The target is the osmolarity response regulator from Serratia, possibly just one domain of it.

Target sequence: MIYRADEASAGSRYCVELIEIRPTNVDDERLSIAVLDDSHQAADELAKYLNSRGFNAVAFYDVPAFKQALSRSLFDGYVVDWLIGQETSEQCIEAIRASDNPDAPVLVLTGQLGTGLRESEIAKAMRDYDVLGPYEKPVRLHVIEAALQRCFNL

Starting minibinder sequence: NLEEYYENKAKEAYLRFAKEIEKGDLSPEEARELFRAINKEMKSYNKMSKNARYFAKKFKEAYLEWKEWKASQ

The two are predicted to dock like this:
């Protein structure tokens, strides 16, 4: 348990309560996964699936909410759709790499691999940002689960 | 056994972090750098012991609470 020191002038300090707890089995220490997709149904479906598979998954539907969460939460991994509204998720990936856990695995989903000239942009982003995929939609949810498990040696 | 060894390594890493932020002289950048270094260490322990994840959770909670406290100053 942690409690806060008063921040009043000189002598104010943050204090960590050092409680020695010895867990023998911690079944609820799940990895935290952020899912970003502007389709609410898609984001919720994937998050619900991952939660049923032993992760702590949280769905996000827009870039501002996602970026705000990065400043207040720590995620162990990310699954992001390449397009969020009219923008690529490139700025989200940049924010992840600038975050407090910059080495977290990032899986990229896309519906565009077979449809246009944007394939080279995705390929470049994958090289530049060390991301995994892309996974062409429709993708089966257990494929995403397996990719995450491999990242964490589960 | 090996799992207990890595659980203890995770506990020790958490306590090192807690001690450093308790000193109260870290800048946000210094705390972030320390967090990143210990977090990388923790990931290697989590691969070797499920019980190490408890201390990894405590470690992350301490950092997030410290960040909130620091931002309120």
């Amino acid at each position: 348990m942690i409690y806060r020191a008063d921040e009043a002038s000189a002598g104010s300090r943050y204090c960590v309560e050092l409680i020695e707890i010895r867990p023998t089995n911690v079944d609820d220490e799940r990895l935290s996964i952020a899912v970003l997709d502007d389709s609410h149904q898609a984001a919720d479906e994937l998050a619900k699936y991952l939660n049923s598979r032993g992760f702590n998954a949280v769905a996000f539907y827009d870039v501002p909410a996602f970026k705000q969460a990065l400043s207040r939460s720590l995620f162990d991994g990310y699954v992001v759709d390449w397009l969020i509204g009219q923008e690529t998720s490139e700025q989200c990936i940049e924010a992840i790499r600038a975050s407090d856990n910059p080495d977290a695995p990032v899986l990229v989903l896309t519906g565009q691999l077979g449809t246009g000239l944007r394939e080279s942009e995705i390929a470049k982003a994958m090289r530049d940002y060390d991301v995994l995929g892309p996974y062409e939609k429709p993708v089966r949810l257990h494929v995403i689960e397996a990719a995450l498990q491999r990242c964490f040696n589960l | 056994n090996l799992e207990e060894y890595y659980e203890n390594k995770a506990k020790e890493a958490y306590l090192r972090f807690a001690k450093e932020i308790e000193k109260g002289d870290l800048s946000p950048e210094e705390a972030r750098e320390l967090f990143r270094a210990i977090n990388k260490e923790m990931k290697s322990y989590n691969k070797m012991s499920k019980n190490a994840r408890y201390f990894a959770k405590k470690f992350k909670e301490a950092y997030l609470e410290w960040k909130e406290w620091k931002a309120s100053q």

All the structures and outcomes here are computed predictions, and none has been tested by experiment.

The first trial changes alanine 62 to tryptophan in the binder's third helix, where the alanine only grazes the target's Tyr14. Predicted affinity is lower, and the starting design stays. The variant cannot be placed on the target with confidence, so there are no new contacts to read. Perhaps a spot that suits a methyl group has no room for a double ring.

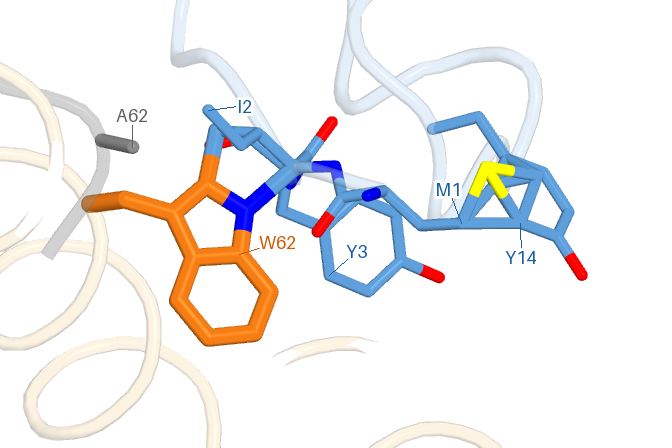
Alanine 62 to tryptophan near the target's Tyr3 and Tyr14, with the old side chain in gray, the new one in orange and target residues in blue. Only one of the repeated predictions is pictured each time, with dashes for its possible hydrogen bonds; only those that persist from model to model count as bonds in the text.

Trial 2 changes leucine 64 to arginine. This leucine, also in the third helix, rests against the target's Ser73 and Leu74. The edit is predicted to be damaging and is dropped. No reliable binding arrangement emerges, plausibly because a charged side chain is a poor replacement in a greasy contact between leucines.

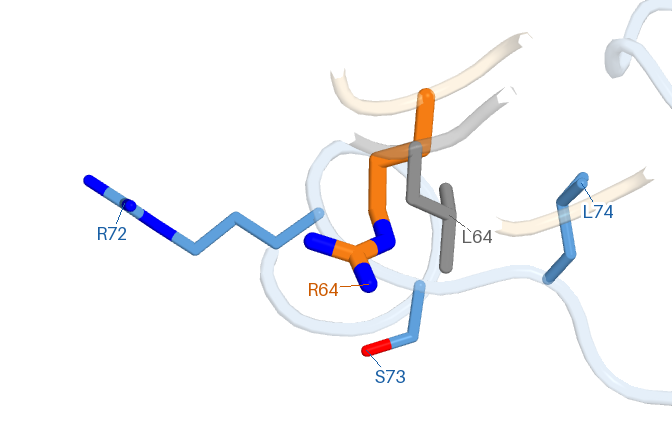
Leucine 64 to arginine, beside the target's Arg72, Ser73 and Leu74.

Trial 3 changes leucine 64 to lysine, at the same contact with the target's Ser73 and Leu74. It scores below the starting design and is set aside, its placement again uncertain. Both positive side chains give up hydrophobic packing, and both might be repelled by the target's nearby Arg72.

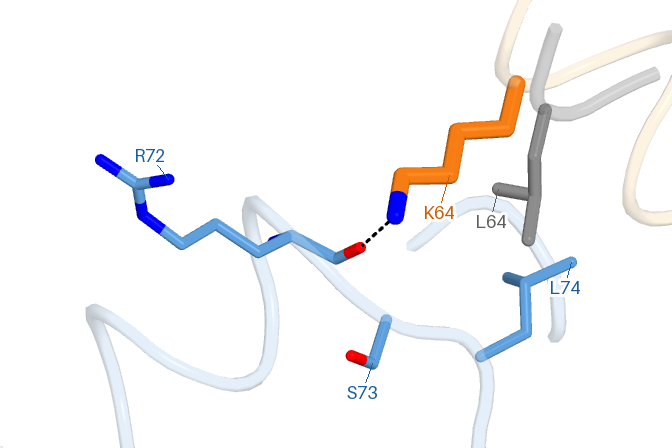
Leucine 64 to lysine, with the target's Arg72, Ser73 and Leu74.

In the second helix, trial 4 changes arginine 36 to tryptophan. The arginine lies against Pro102 in a target loop. The modelled interaction gets weaker, so arginine stays. Aromatic rings often stack well on proline, but this one may be the wrong size or shape. Without a dependable model of the complex, that remains a guess.

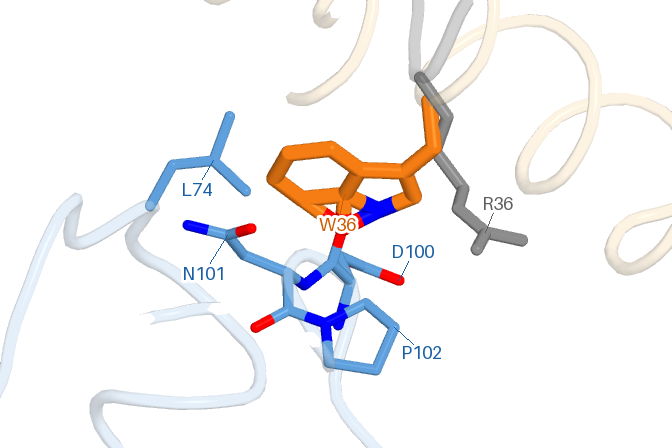
Arginine 36 to tryptophan, by the target's Asp100, Asn101 and Pro102.

Trial 5 changes lysine 47 to serine, further along the second helix, where the lysine brushes the target's Asn153. The edit is predicted to be neutral and is not carried forward. Serine settles against Asn153, and the binder's Arg36 gains a salt bridge to the target's Asp103. Added contacts do not always add up to a better design.

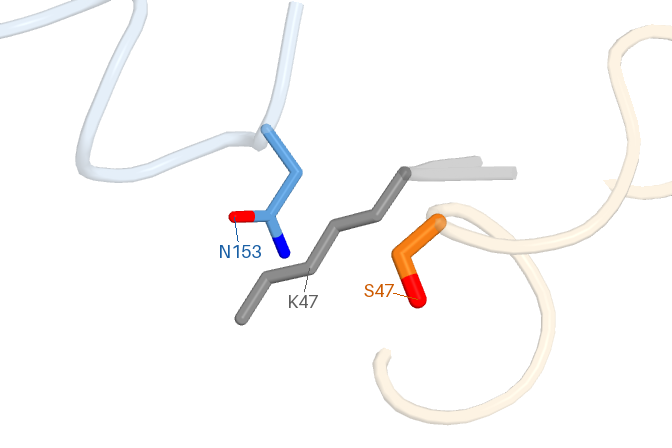
Lysine 47 to serine, next to the target's Asn153.

Trial 6 combines three edits in the third helix: leucine 64 to arginine, tryptophan 66 to leucine and tryptophan 69 to tyrosine. The original leucine touches the target's Ser73 and Leu74, both tryptophans touch its Tyr14, and Trp69 also reaches its Arg13. Together they are predicted to be deleterious, and none is kept. The complex is too uncertain to interpret. Arg64 is already unfavorable alone, so this says little about the other two edits.

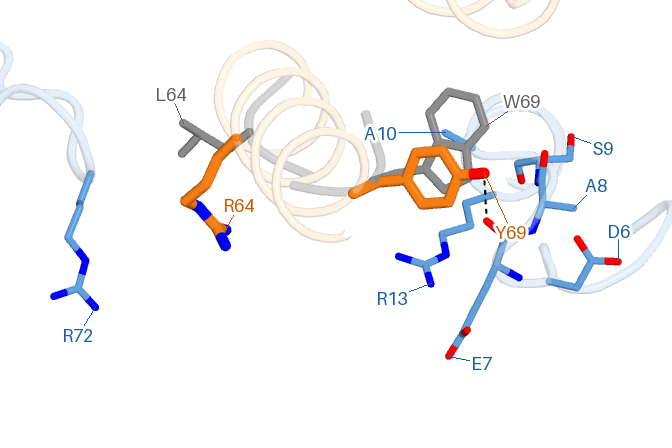
Tryptophan 69 to tyrosine and leucine 64 to arginine, with target residues including Arg13 and Arg72.

Trial 7 changes isoleucine 21 to tyrosine in the first helix, where the isoleucine sits against the target's Tyr14 and Val16. The swap is predicted to be tolerated, with no real gain, and isoleucine stays. The new ring keeps only the Tyr14 contact. Elsewhere, the binder's Phe17 picks up the target's Val16 and its Tyr14 and Tyr54 meet the target's Ile19, while its Glu65 leaves the target's Tyr14. The gains and losses may roughly cancel.

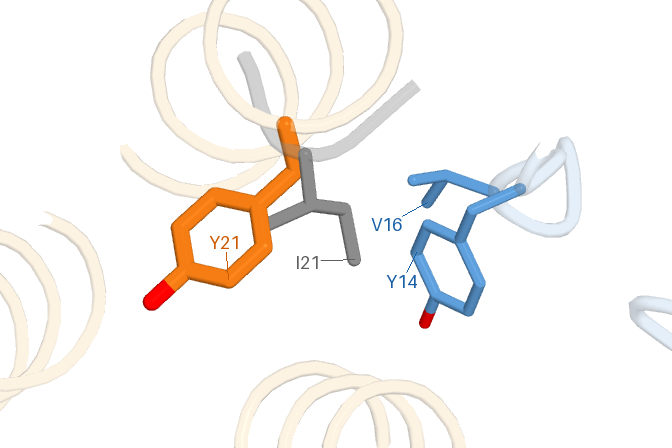
Isoleucine 21 to tyrosine, alongside the target's Tyr14 and Val16.

Trial 8 changes phenylalanine 55 to arginine. In the third helix, the phenylalanine makes only glancing contact with the target's Ile21. Predicted affinity is lower, and the edit is discarded. The binder finds no convincing position, possibly because the ring supports its own fold, or because a charge sits badly beside a nonpolar target residue.

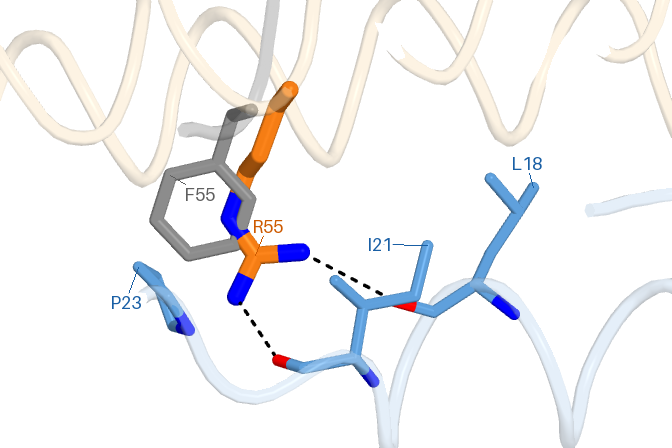
Phenylalanine 55 to arginine, near the target's Leu18, Ile21 and Pro23.

Trial 9 changes phenylalanine 35 to tryptophan, where the second helix presses on the target's Leu74 and Asp100. The variant scores below the starting design, which remains the best design so far. Its contacts cannot be trusted, but one reading is that this site fits a single ring and is crowded by a larger one.

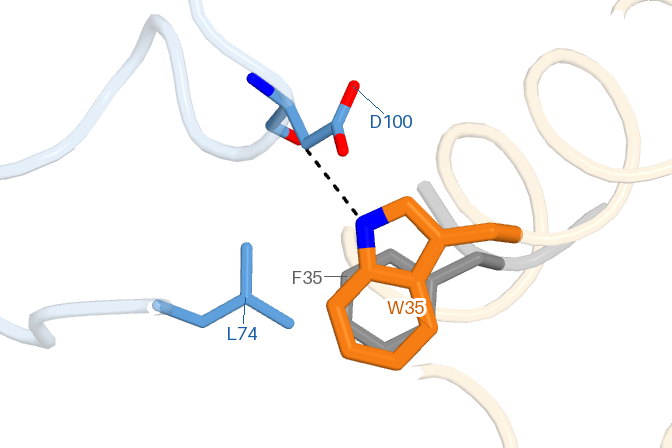
Phenylalanine 35 to tryptophan, with the target's Leu74 and Asp100.

Trial 10 changes tryptophan 66 to tyrosine, where the third helix leans on the target's Tyr14. Predicted affinity is much higher, and this becomes the best design so far.

Tyr66 keeps the packing and adds a backbone hydrogen bond with the target's Tyr14. In the first helix, the binder's own Tyr14 now touches the target's Ile19 and hydrogen bonds to its backbone, and the binder's Leu15 reaches the target's Glu20. The binder's Ala18, Glu65 and Trp69 loosen or lose contact with the target's Val16, Tyr14 and Arg13, respectively. The smaller ring may let the binder seat itself better along this stretch of target loop.

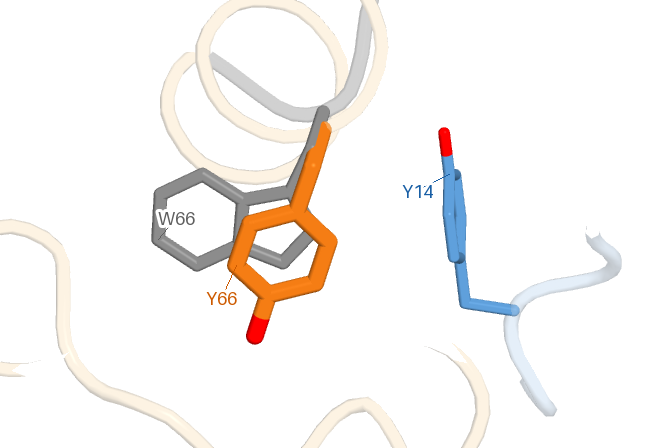
Tryptophan 66 to tyrosine, beside the target's Tyr14.

Trial 11 changes alanine 18 to isoleucine in the first helix, with arginine 36 to tyrosine and asparagine 46 to threonine in the second. Ala18 skims the target's Val16 and Leu18, Arg36 touches its Pro102, and Asn46 has no lasting partner on the target. The modelled interaction gets much weaker, and the set is dropped.

Ile18 meets Val16, and Tyr36 keeps Pro102 while hydrogen bonding to the target's Asp103. However, the binder's Lys11 and Tyr14 lose their hydrogen bonds to the target backbone at Glu20 and Glu17. Extra bulk at position 18 could be levering the first helix away, though the trial does not isolate that edit.

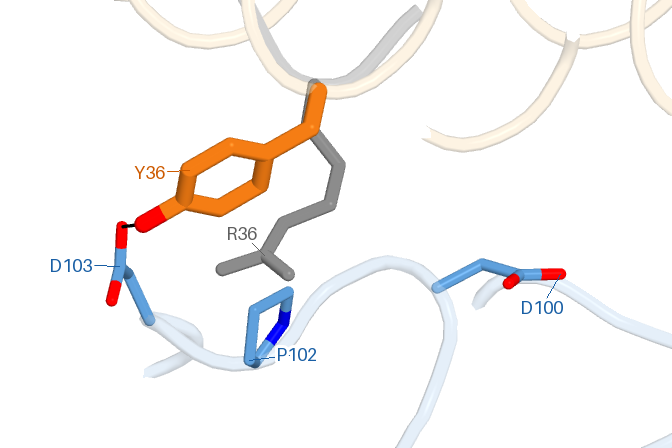
Arginine 36 to tyrosine, near the target's Asp100, Pro102 and Asp103.

Trial 12 changes the binder's tyrosine 14 to leucine, asparagine 51 to glutamine and tyrosine 54 to glutamine. Tyr14 hydrogen bonds to the target backbone at Glu17 and Ile19. In the third helix, Asn51 touches the target's Arg22, and Tyr54 covers its Ile19, Arg22 and Pro23. The combination is predicted to be very damaging and is not kept.

The binder shifts, and its Lys11 and Leu15 let go of the target's Glu20. Leu14 touches the target's Leu18, Gln51 has no steady contact, and Gln54 retains only Pro23. Leucine has no hydroxyl for hydrogen bonding and glutamine has no broad ring, so either tyrosine's loss could contribute.

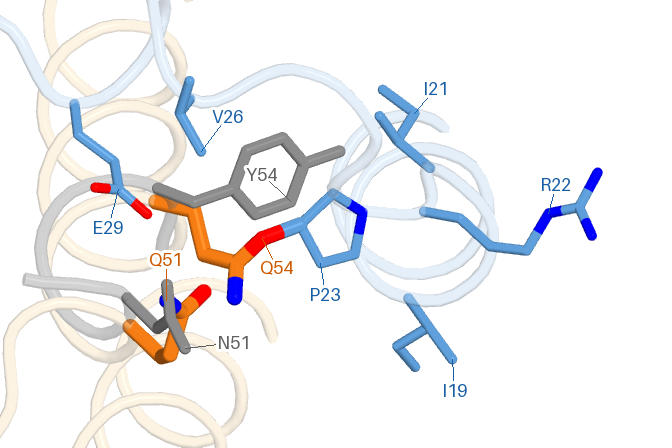
Tyrosine 54 to glutamine and asparagine 51 to glutamine, by the target's Ile19, Arg22 and Pro23.

Trial 13 changes glutamate 7 to tyrosine, asparagine 51 to glutamine and tyrosine 54 to aspartate. Glu7, in the first helix, forms a salt bridge with the target's Arg22, which Asn51 and Tyr54 also touch. This variant scores far below the best design so far and is discarded. It has no trustworthy placement. Removing a charge pair and an aromatic contact around the same arginine is a plausible cause, but the edits cannot be separated.

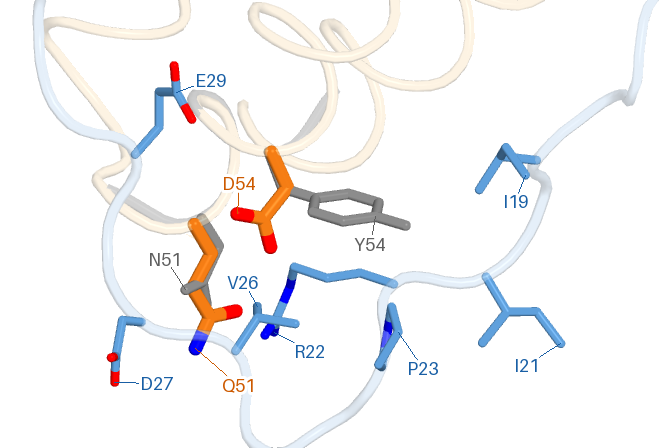
Tyrosine 54 to aspartate and asparagine 51 to glutamine, overlaid on the earlier design's pose near the target's Ile19, Arg22 and Pro23.

Trial 14 changes arginine 36 to tyrosine, asparagine 51 to proline and lysine 58 to arginine. Arg36 contacts the target's Pro102 and Asn51 its Arg22, while Lys58, in the third helix, just reaches its Ile19. The set is predicted to be advantageous, and all three edits join Tyr66 in the best design so far.

Tyr36 lies on Pro102 and hydrogen bonds to the target's Asp103. Pro51 keeps the Arg22 contact, near the start of a helix, where proline often fits. Arg58 rests on Ile19 and forms a salt bridge with the target's Glu29, as the binder's Lys57 loses its own. At the target's Asp28, the binder's Arg53 gains a salt bridge and its Lys50 loses contact. Better pairing with this acidic loop may help, but no single edit earns the credit, and Tyr36 also appears in trial 11's losing set.

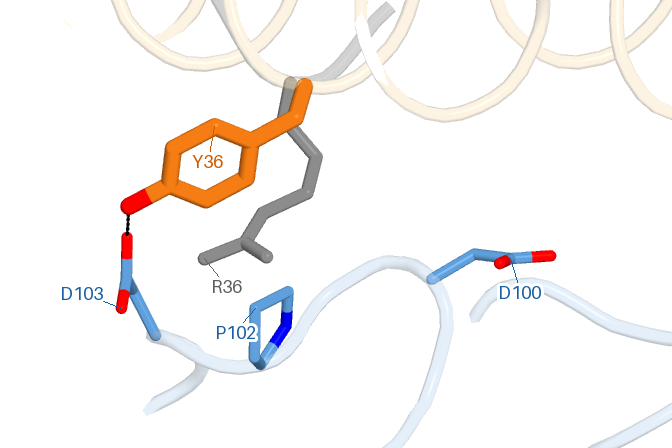
Arginine 36 to tyrosine, with the target's Asp100, Pro102 and Asp103.

Trial 15 changes tyrosine 54 to methionine. The ring now spans the target's Ile19, Arg22, Pro23 and Val26. Predicted affinity is much lower, so tyrosine stays. Methionine makes only faint contacts, and the binder's Glu7 and Lys11 lose their hold on the target's Arg22 and Glu20. This single edit suggests that the flat ring steadies the loop against the binder, which also fits the results with glutamine and aspartate here.

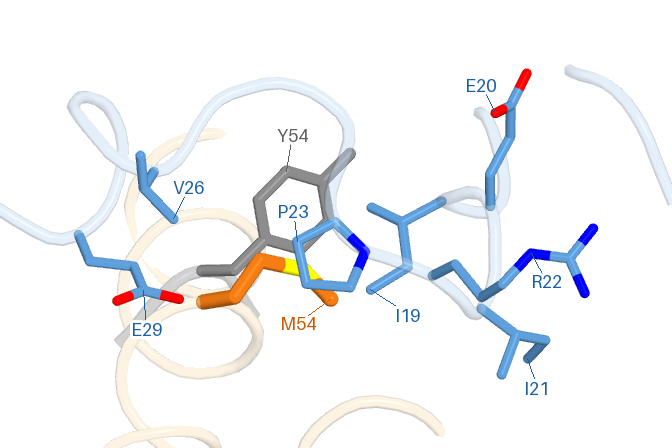
Tyrosine 54 to methionine, among the target's Ile19, Arg22, Pro23 and Val26.

Trial 16 changes tyrosine 63 to glutamine. This third-helix tyrosine lies against the target's Asp100 and hydrogen bonds to it. The edit is predicted to be strongly deleterious and is rejected. No well-defined complex results. Glutamine can also donate hydrogen bonds, so the ring's reach and packing surface are probably what it fails to replace.

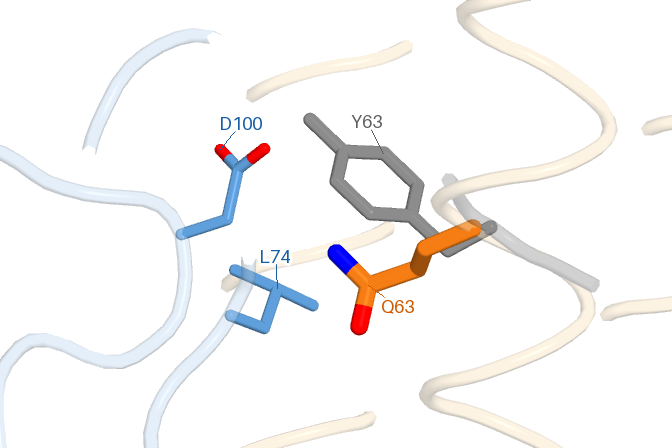
Tyrosine 63 to glutamine, near the target's Leu74 and Asp100.

Trial 17 changes alanine 18 to valine, lysine 23 to valine and arginine 53 to lysine. Ala18 lightly touches the target's Val16 and Leu18, Lys23 in the same helix has no stable target contact, and Arg53 pairs with the target's Asp28. The modelled interaction gets far weaker, and none of the edits is retained.

Val18 presses on Val16 and Leu18, while the binder's Lys19 loses Leu18. Val23 grazes the target's Arg13, and Lys53 sits against its Glu29 with no salt bridge. Crowding at position 18, the lost charge pair or both could be responsible.

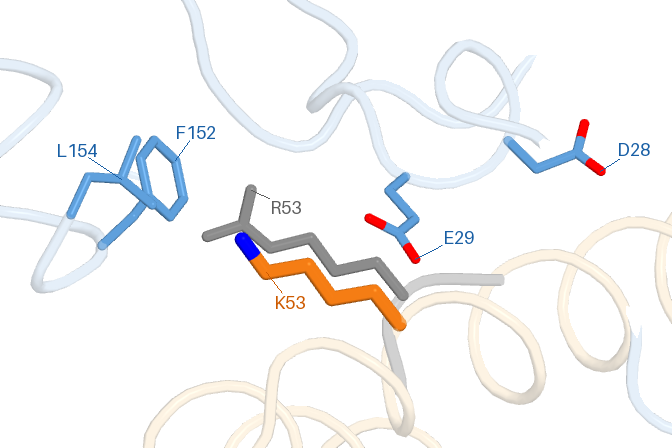
Arginine 53 to lysine, beside the target's Asp28 and Glu29.

Trial 18 changes alanine 18 to lysine by itself, at that light contact with the target's Val16 and Leu18. It scores below the best design so far, and alanine stays. Lysine finds no steady partner and the binder shifts, its Tyr14 leaving the target's Ile19 and its Lys19 leaving Leu18. All three larger residues tried here coincide with lost first-helix contacts, suggesting that a small side chain lets the helix lie close.

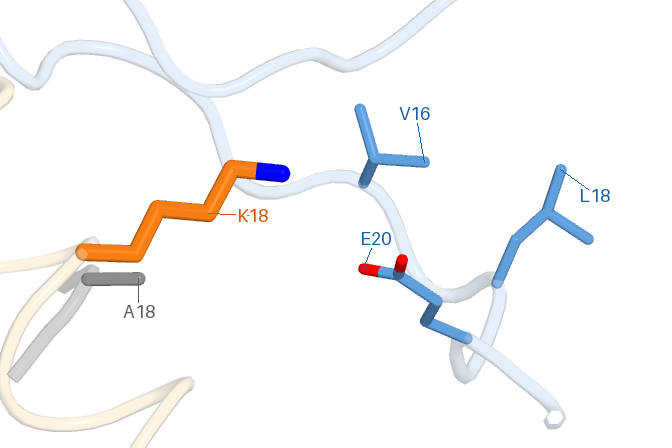
Alanine 18 to lysine, by the target's Val16, Leu18 and Glu20.

Trial 19 changes asparagine 39 to leucine in the second helix, where the asparagine hydrogen bonds to the target's Asn101. The edit is predicted to be beneficial and is kept. Leucine nestles against Asn101, and the binder's Lys50 regains contact with the target's Asp28. The old bond may be dispensable because the binder's Lys43 also bonds to Asn101, and leucine generally suits a helix better than asparagine.

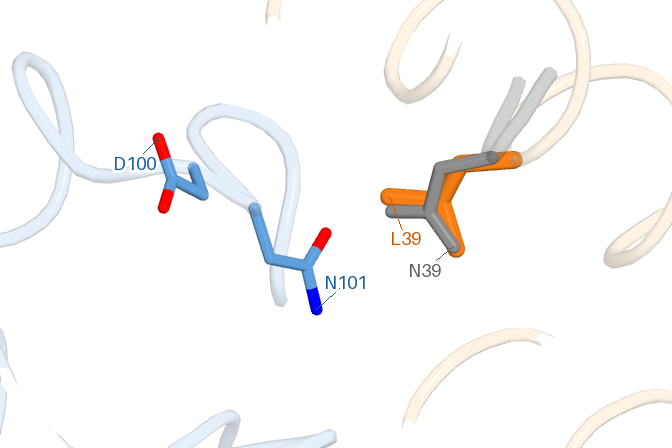
Asparagine 39 to leucine, with the target's Asp100 and Asn101.

The design from trial 19 is the best overall, with a confidently modelled interface and much higher predicted affinity than the start. It carries arginine 36 to tyrosine, asparagine 39 to leucine, asparagine 51 to proline, lysine 58 to arginine and tryptophan 66 to tyrosine.

Final sequence: NLEEYYENKAKEAYLRFAKEIEKGDLSPEEARELFYAILKEMKSYNKMSKPARYFAKRFKEAYLEYKEWKASQ

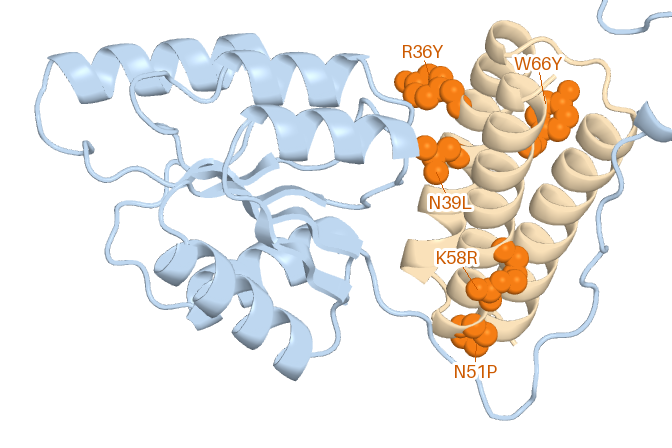
The whole final complex, with the target in pale blue, the binder in pale orange and side chains that differ from the start as orange spheres.

The predictions favor a binder that lays tyrosines against this target's loops. The clearest cases are Tyr66 on the target's Tyr14, Tyr54 across its Ile19 to Val26 stretch, and Tyr63 on its Asp100. The binder's own Tyr14 and Lys11 add hydrogen bonds to the target backbone, apparently helped by a small alanine at position 18. Against the target's Leu74, the preferred side chains are the nonpolar Phe35 and Leu64, and beside its Asn101, leucine at position 39 scores above asparagine.

Matching charges surround these contacts in the favored design: the binder's Glu7 meets the target's Arg22, its Arg53 and Arg58 meet Asp28 and Glu29, its Lys60 meets Asp76, and its Arg32 and Lys67 meet Asp100. None of these pairs is tested alone, and neither are the binder's Tyr36 and Pro51.

On the binder, the predictions argue against tryptophan at positions 35, 36, 62 and 66, positive charge at 55 or 64, extra bulk at 18, and giving up the rings at 54 or 63. They favor side chains that fit their own site while leaving the first helix seated along the target's loop.